The nanobody studied here covers a patch on an FkbM family methyltransferase from Xanthobacter where a loop rich in proline and valine lies beside two helices, each bearing a glutamate.

Target sequence: MGAAVLADDGGRVINPSHHERGLVAAWLGNAVGTFVDVGAGDPIRGNQTYHLELNGWKGLLIEPSVELAKALETTRKSPVVPVACAGPGAPDTLQLWLLGWEARSHLFPGDQPSGMIRVAARTLDDILAEAGITSFDFLSVDVGGTEADVLSGFTASRFKPRLILVDDRVNFGRSRRLLRAHGYVPVRRTGHNAWFVPRRLARIALADRMTLAWHYGPARLTRRLMRRVMV

Starting binder sequence: QVQLQESGGGLVQAGGSLRLSCAASGSGGSYSRMGWYRQAPGKEREFVAAIRFAGTTNYADSVKGRFTISRDNAKNTVYLQMNSLKPEDTAVYYCAVTLLSDYDNDYWGQGTQVTVSS

Predicted structure:
């Protein structure tokens, strides 16, 4: 009894990151592909691409934190790029807040940064070109608040990933507009990630339609109205 | 096409120090790994030290504790600080790099002579 025990009913009820990784793998199917992981973070724990790498996928791990980037280099087989992804016209370097091992440009209420670091900043398009990547299958974007800036430097219609996961906690409206401009539509939400696929691949189950409506329908209008009142 | 310019070699007394540099140019890209090998006359080329894009280092056992590798990603330059040099460190030192876009292939410099006299 005790705490909220994760039940293993068909291997589905564990913590959200374990469930989400299973759903991502099912969407991507059995064929080995290429991933790009922006804000790769911890090499293993809660990582969106580690399980894919174990199954033969190859990819690119982008992480501006020196400590996390070194951990990725030590543990993972895919190349690590120790930079921040930024939009077109951003400076060549950015200052990021340190929160433990993480480095972010956005602070949430209650965050207590221990310092700042200066890191190289590049657009995702430029990083992909340097890595010789002309197309790939799976994009994960989780950078702690500046996902829309990352997406503003990414030409999704050129590289054509089959699936994009984007953290939806900050500036999701801009992220959605940027991806829609490249023909990507939301089809699912798991945890705090919105799932985007090319329009012609969009298949939305009834449960996912209800989840999208709840998180991005009336609640979005309410959050917009609250911003106007509370400013 | 990658071009590597090594510098900093020379003659030094045993116990002394030297700092090697290698500047990489010509590719327009980033380097996933940069490092140093050495070859003494009549011997096979051997690994000395390497540093990866985020700063993870590896050293040959024979130089660990005496040599320190570092890199400046903005300048695409790798450095080898060699302290407590011994006559057996005498060799031609070669810079080697790997492009981010071509992870399986190394590019090599022309080498720089290091001579450690007793």
């Amino acid at each position: 009894m005790g705490a909220a025990v994760l039940a293993d009913d068909g291997g589905r009820v564990i913590n959200p990151s374990h469930h989400e990784r299973g759903l991502v793998a099912a969407w991507l199917g059995n064929a080995v592909g290429t991933f790009v992981d922006v804000g790769a973070g911890d090499p293993i724990r809660g990582n969106q691409t580690y399980h894919l790498e174990l199954n033969g996928w190859k990819g690119l791990l982008i992480e501006p934190s020196v400590e996390l980037a070194k951990a990725l280099e030590t543990t993972r087989k895919s190349p690590v790029v120790p930079v921040a992804c930024a939009g077109p016209g951003a400076p060549d370097t950015l200052q990021l807040w340190l929160l433990g091992w993480e480095a972010r440009s956005h602070l949430f209420p209650g965050d207590q940064p221990s310092g700042m670091i200066r890191v190289a900043a590049r657009t995702l398009d430029d990083i992909l070109a340097e890595a010789g990547i002309t197309s790939f299958d799976f994009l994960s974007v989780d950078v702690g608040g500046t996902e829309a800036d990352v997406l503003s430097g990414f030409t999704a219609s050129r590289f054509k990933p089959r699936l994009i996961l984007v953290d939806d906690r900050v500036n999701f409206g801009r992220s959605r507009r940027l991806l829609r401009a490249h023909g990507y539509v939301p089809v699912r939400r798991t945890g705090h990630n919105a799932w985007f696929v090319p329009r012609r691949l969009a298949r939305i189950a009834l449960a996912d339609r209800m989840t999208l409506a709840w998180h991005y329908g009336p609640a979005r209008l309410t959050r917009r109205l609250m911003r106007r009142v509370m400013v | 096409q990658v071009q590597l310019q090594e510098s900093g070699g020379g003659l030094v007394q045993a116990g002394g120090s030297l700092r090697l540099s290698c500047a990489a140019s010509g590719s327009g890209g980033s380097y996933s790994r940069m490092g140093w090998y050495r070859q003494a006359p009549g011997k096979e080329r051997e690994f000395v030290a390497a540093i990866r894009f985020a700063g993870t280092t590896n050293y040959a056992d024979s130089v660990k504790g005496r040599f320190t590798i570092s890199r400046d990603n903005a300048k695409n330059t790798v450095y080898l600080q060699m302290n407590s040099l011994k006559p057996e460190d005498t060799a031609v030192y070669y810079c080697a790099v790997t492009l981010l876009s071509d992870y399986d292939n190394d590019y090599w410099g022309q080498g720089t002579q290091v001579t450690v006299s007793s």

At the start, binder residues R52, F53, A54 and T56 of CDR2, the second binding loop, gather around target E73. In CDR1, S30 hydrogen-bonds to target E130, while L100, S101 and Y103 of CDR3 together cover target P79, V81, E130 and A131.

All structures, and the direction of every binding change, are computed and have not been checked by experiment. Each variant is made from, and compared with, the best design so far, called the working design.

## Variant 1

What follows from A to G at position 54 in CDR2, together with L to F at position 100 in CDR3?

Prediction: The variant ranks far lower. G54 keeps the backbone hydrogen bond to target E73 but loses alanine's packing against A69, K70, E73 and P82. F100 trades target E130 for L60 and P79, and despite some gains elsewhere, binder F53 loses its bond to E73. Either the missing methyl group or the larger ring could be responsible.

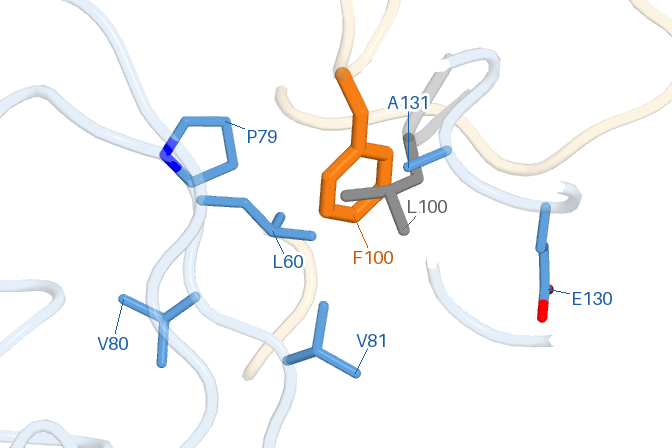
L to F at position 100, with the old side chain gray, the new one orange and target residues, including L60, P79, V81 and A131, blue. Dashes in these pictures mark polar contacts in a single prediction; the discussion ignores those that don't recur across predictions.

## Variant 2

How does F to A at position 53 in CDR2 fare?

Prediction: It is far inferior by the score. The original ring rests on target V81 and P82, and with alanine the binder cannot be reliably placed. A methyl group is probably too small to cover this nonpolar surface.

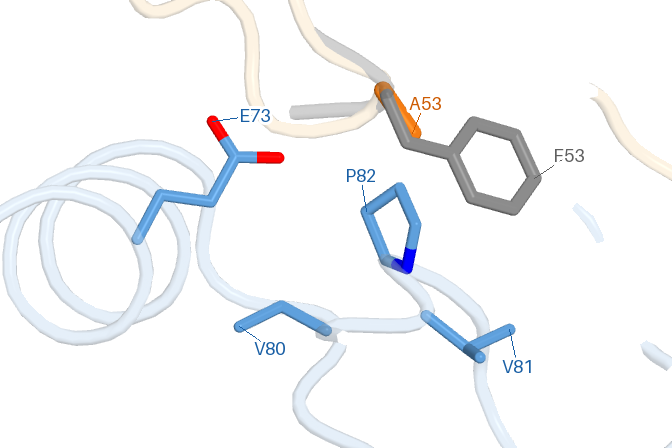
F to A at position 53, overlaid on the earlier pose beside target E73, V81 and P82.

## Variant 3

What about F to D at position 53?

Prediction: This edit is expected to reduce affinity greatly. No dependable binding arrangement emerges. Aspartate removes the ring and offers a charge to target V81 and P82, which likely cannot compensate it for the loss of surrounding water.

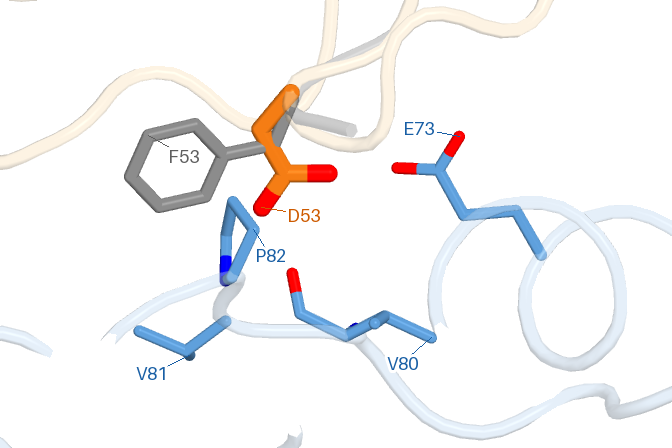
F to D at position 53, overlaid on the earlier pose near target V81 and P82.

## Variant 4

What happens with S to R at position 30 in CDR1 and A to S at position 54?

Prediction: The pair ranks far lower. The binder's placement becomes uncertain, so new contacts are unknown. Arginine could in principle pair with target E130, the partner of S30, but needs much more room, while S54 brings a hydroxyl where alanine fits against target A69 and P82. Their effects cannot be separated.

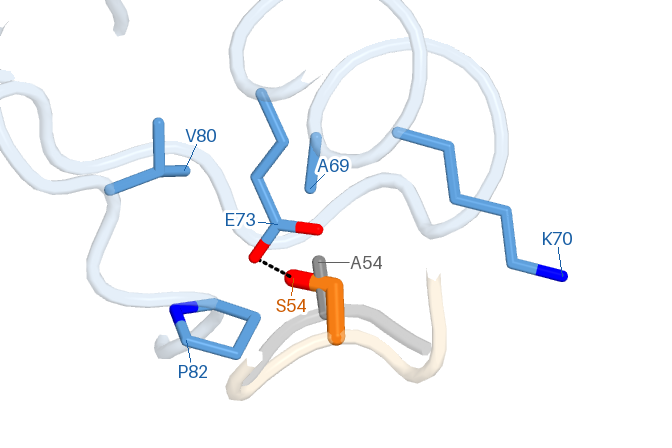
A to S at position 54, with target A69, K70, E73 and P82.

## Variant 5

Where does S to Y at position 30 rank?

Prediction: It ranks higher, and Y30 enters the working design. Serine's hydrogen bond to target E130 gives way to a ring lying against both V81 and E130. Binder L100 shifts from target V81 to P79, and binder A54 loses touch with K70. The broader nonpolar contact plausibly outweighs the lost bond.

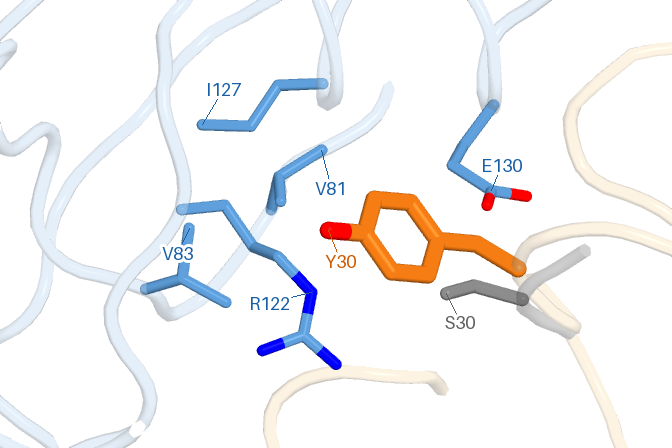
S to Y at position 30, with target V81, R122, I127 and E130.

## Variant 6

What does G to L at position 29 in CDR1 do?

Prediction: The result is far inferior by the score. G29 only grazes target E130, yet the leucine variant finds no convincing fit. Glycine may allow a turn or close approach that leucine prevents, though the contacts do not establish this.

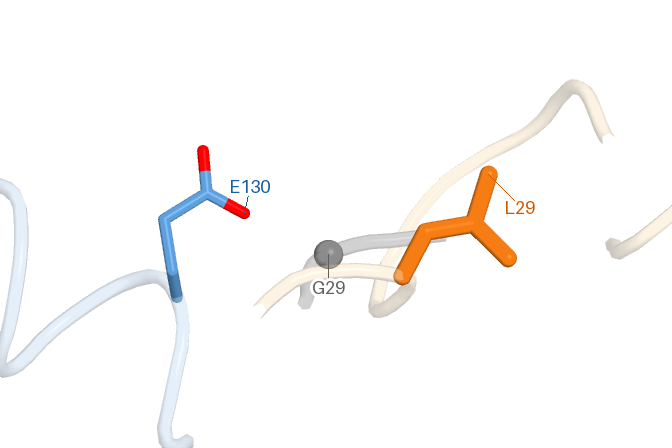
G to L at position 29, set on the earlier pose next to target E130.

## Variant 7

How do A to Y at position 54 and Y to V at position 103 in CDR3 fare together?

Prediction: They are expected to reduce affinity sharply. The modelled complex is too uncertain to read. Tyrosine may crowd the space that A54 fills between target A69, E73 and P82, and valine may fall short of target P79, where Y103 rests.

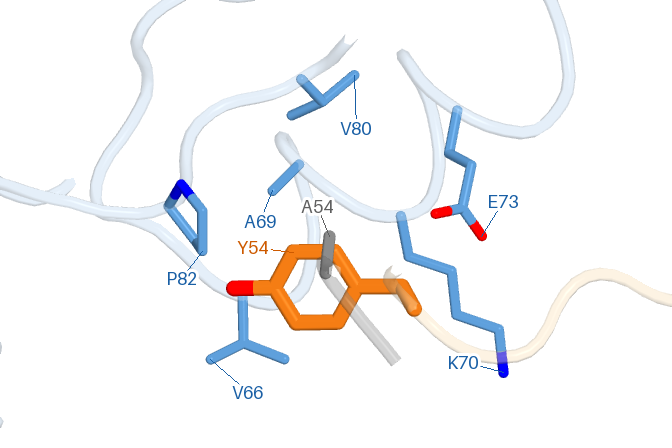
A to Y at position 54, among target A69, K70, E73 and P82.

## Variant 8

What is the effect of Y to L at position 30?

Prediction: Leucine ranks lower. It stays against target E130 but loses the ring's contact with V81, although the backbone of binder G28 gains a hydrogen bond to E130. Being hydrophobic seems insufficient here without the reach of a ring.

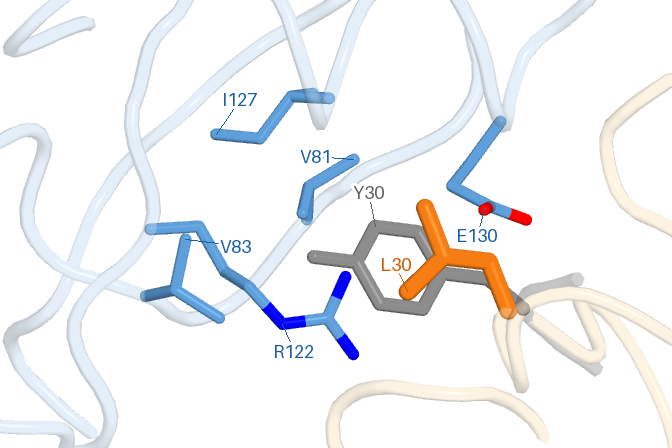
Y to L at position 30, with target V81, I127 and E130.

## Variant 9

What comes of A to F at position 54 on its own?

Prediction: By the score, it is far inferior. Alanine nestles against target A69, E73 and P82, whereas phenylalanine leaves the binder without a well-defined position. As a single edit, this is the clearest sign that the site lacks room for a ring.

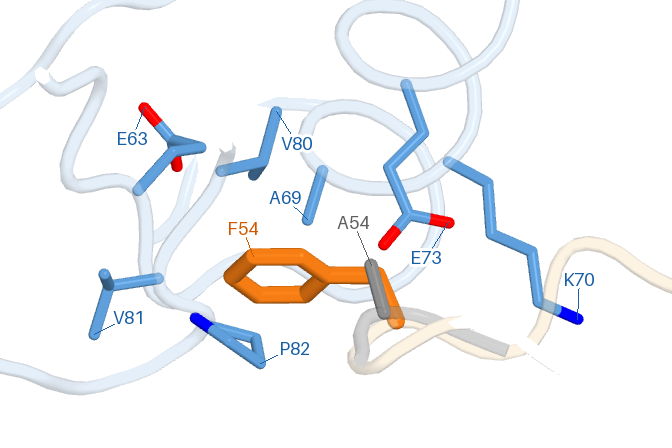
A to F at position 54, superimposed on the earlier pose with target A69, E73 and P82.

## Variant 10

How does the design respond to G to S at position 29 with F to Y at position 53?

Prediction: It ranks far lower. S29 replaces a glancing contact with backbone and side-chain hydrogen bonds to target E130. Y53 keeps the backbone bond to target E73 and the packing against V81 and P82. These contacts do not explain the drop, and neither edit can be singled out.

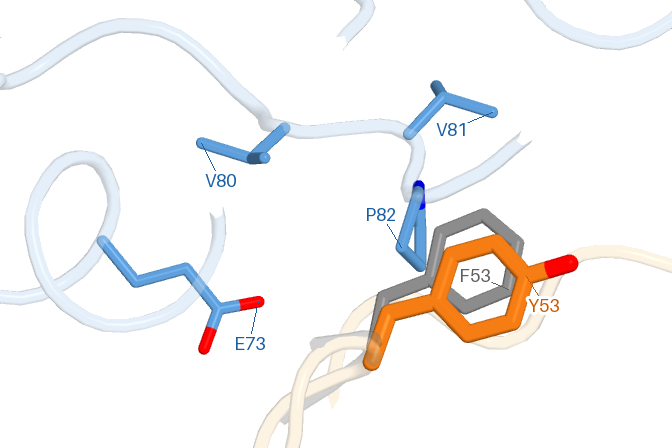
F to Y at position 53, with target E73, V81 and P82.

## Variant 11

What does L to M at position 100 bring?

Prediction: It is expected to enhance affinity, and M100 is carried forward. Methionine retains leucine's contacts with target P79 and A131 and also reaches V81. The backbones of binder G29 and Y30 now hydrogen-bond to that of target E130, and Y30 meets A131. The flexible, unbranched side chain may let both loops settle more closely.

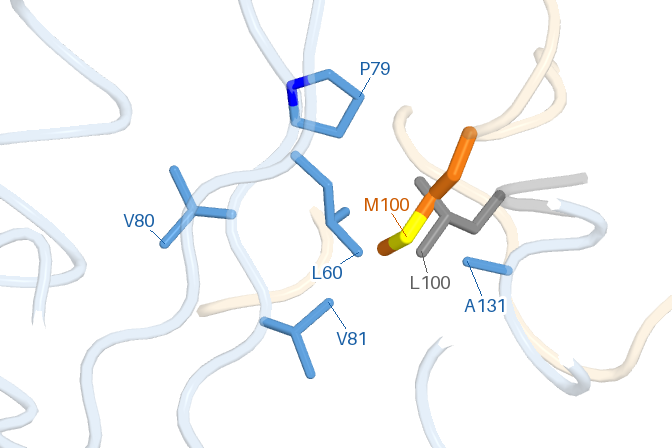
L to M at position 100, with target P79, V81 and A131.

## Variant 12

How does Y to F at position 30 compare?

Prediction: The two rank about level, so the working design keeps Y30. Phenylalanine likewise covers target V81, I127, E130 and A131 and holds the backbone bond to E130. This suggests that the ring matters more than the hydroxyl.

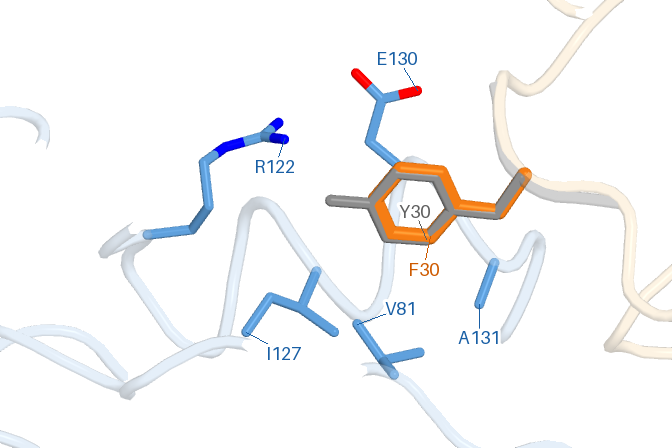
Y to F at position 30, with target V81, I127, E130 and A131.

## Variant 13

What results from Y to H at position 30 plus A to K at position 54?

Prediction: The combination is far inferior by the score. It yields no trustworthy interface. Histidine is smaller and more polar than the ring covering target V81 and I127, and lysine may be too long for alanine's niche despite the opposite charge of target E73. Either or both could matter.

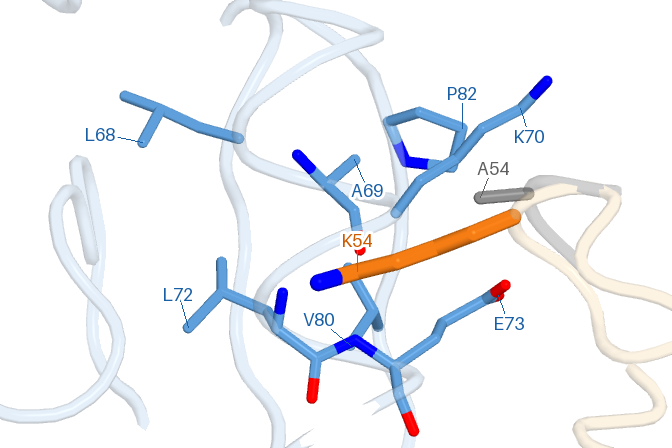
A to K at position 54, overlaid on the earlier pose with target A69, K70, E73 and P82.

## Variant 14

Where does Y to E at position 30 leave the design?

Prediction: It ranks far lower, with no reliable placement on the target. Glutamate gives up the ring that covers target V81 and I127, and its negative charge may also repel target E130.

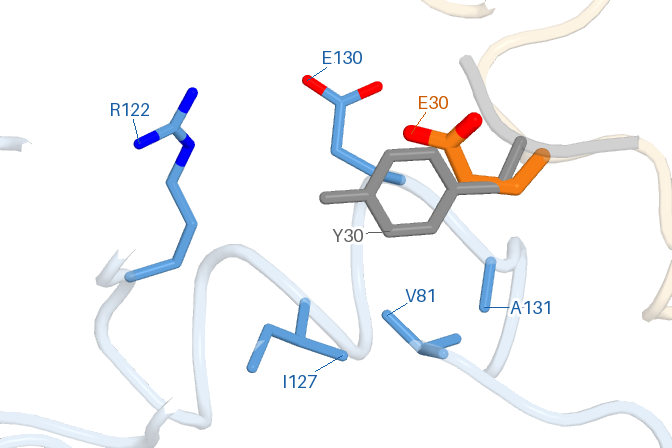
Y to E at position 30, set on the earlier pose by target V81, R122, I127 and E130.

## Variant 15

What happens with G to L at position 28 and S to I at position 32, both in CDR1?

Prediction: Together they are expected to reduce affinity. L28 leans on target E130, which glycine only brushes, and I32 meets target P79 as serine does. Binder T56 gains contact with K70, but binder G29 and S101 lose their bonds to the target backbone at E130 and A131, and S101 leaves G132. The added bulk may disturb the backbone pairing.

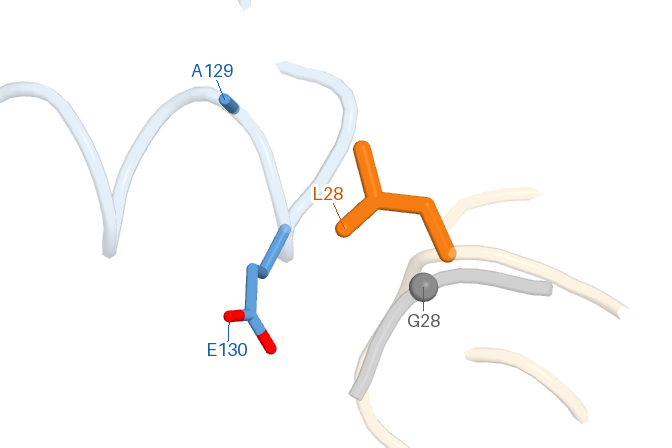
G to L at position 28, with the earlier binder overlaid on the new pose near target A129 and E130.

## Variant 16

How about G to N at position 28 with D to Y at position 106 in CDR3?

Prediction: The variant is superior by the score, and both edits join the working design. Like glycine, N28 only skims the target, now at E130, A131 and G132, and position 106 makes no lasting contact before or after. Binder R52 gains hydrogen bonds to the target backbone at R76, K77 and S78, while binder S101 loses contact with G132. The benefit may be indirect, through loop shape or charge, and cannot be assigned to either edit.

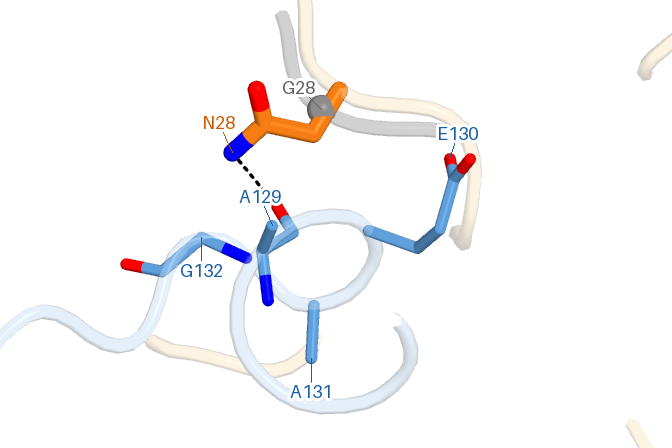
G to N at position 28, with target A129, E130, A131 and G132.

## Variant 17

What is the outcome of M to P at position 100?

Prediction: Proline ranks lower. It keeps methionine's contacts with target P79 and A131 but misses V81. Binder S101 gains a bond to target A131 and contact with G132, yet binder R52 loses its bonds to R76, K77 and S78. The short, rigid residue probably covers less surface and alters how the binder sits.

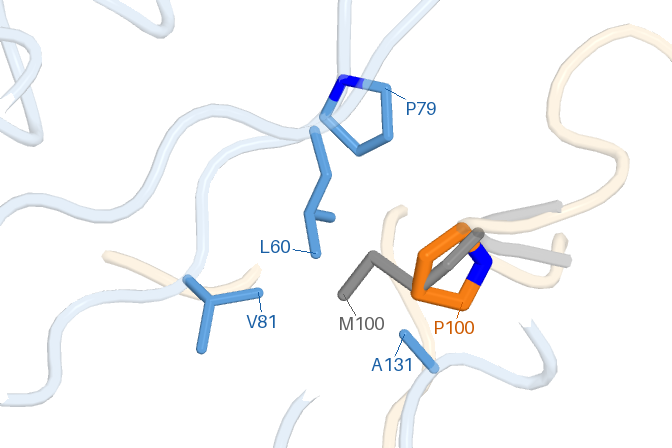
M to P at position 100, with target L60, P79, V81 and A131.

## The resulting design

The best design is variant 16, which carries N28, Y30, M100 and Y106. It ranks far higher than the start, and its interface is modelled with confidence.

Final binder sequence: QVQLQESGGGLVQAGGSLRLSCAASGSNGYYSRMGWYRQAPGKEREFVAAIRFAGTTNYADSVKGRFTISRDNAKNTVYLQMNSLKPEDTAVYYCAVTLMSDYDNYYWGQGTQVTVSS

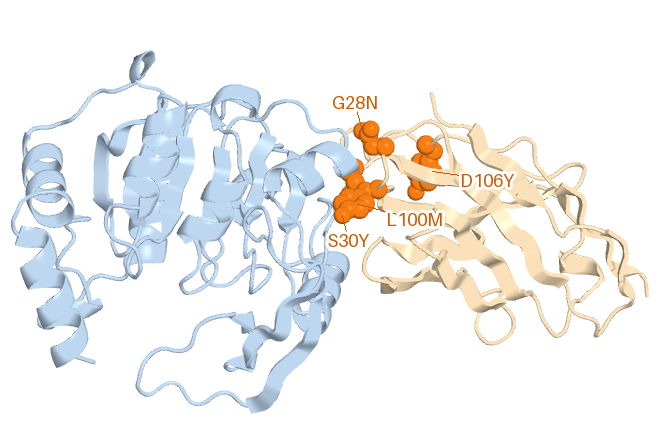
The whole final complex, with the target pale blue, the binder pale orange and side chains that differ from the start as orange spheres.

## What this target wants

The predictions favor a binder that surrounds target V81 with nonpolar side chains: tyrosine or phenylalanine at position 30, phenylalanine at 53, and methionine rather than leucine or proline at 100. At position 54, they favor a small alanine against target E73 and P82.

Polar contacts frame this core in the final model. Binder R52, F53, A54 and T56 hydrogen-bond to target E73, and R52 also reaches the backbone from R76 to S78. Binder G29, Y30 and S101 pair with the target backbone at E130 and A131. Binder Y103 lies against target K58, S78 and P79, and binder D104 forms a salt bridge with K58.

The predictions argue against acidic residues at binder positions 30 and 53, removing either ring, and bulk at 29 or 54. The other edits at 54, like tyrosine at 53, rank lower in pairs and are never tried alone, so the case against them is less certain. Overall, the favored designs extend nonpolar coverage while keeping the surrounding backbone hydrogen bonds intact.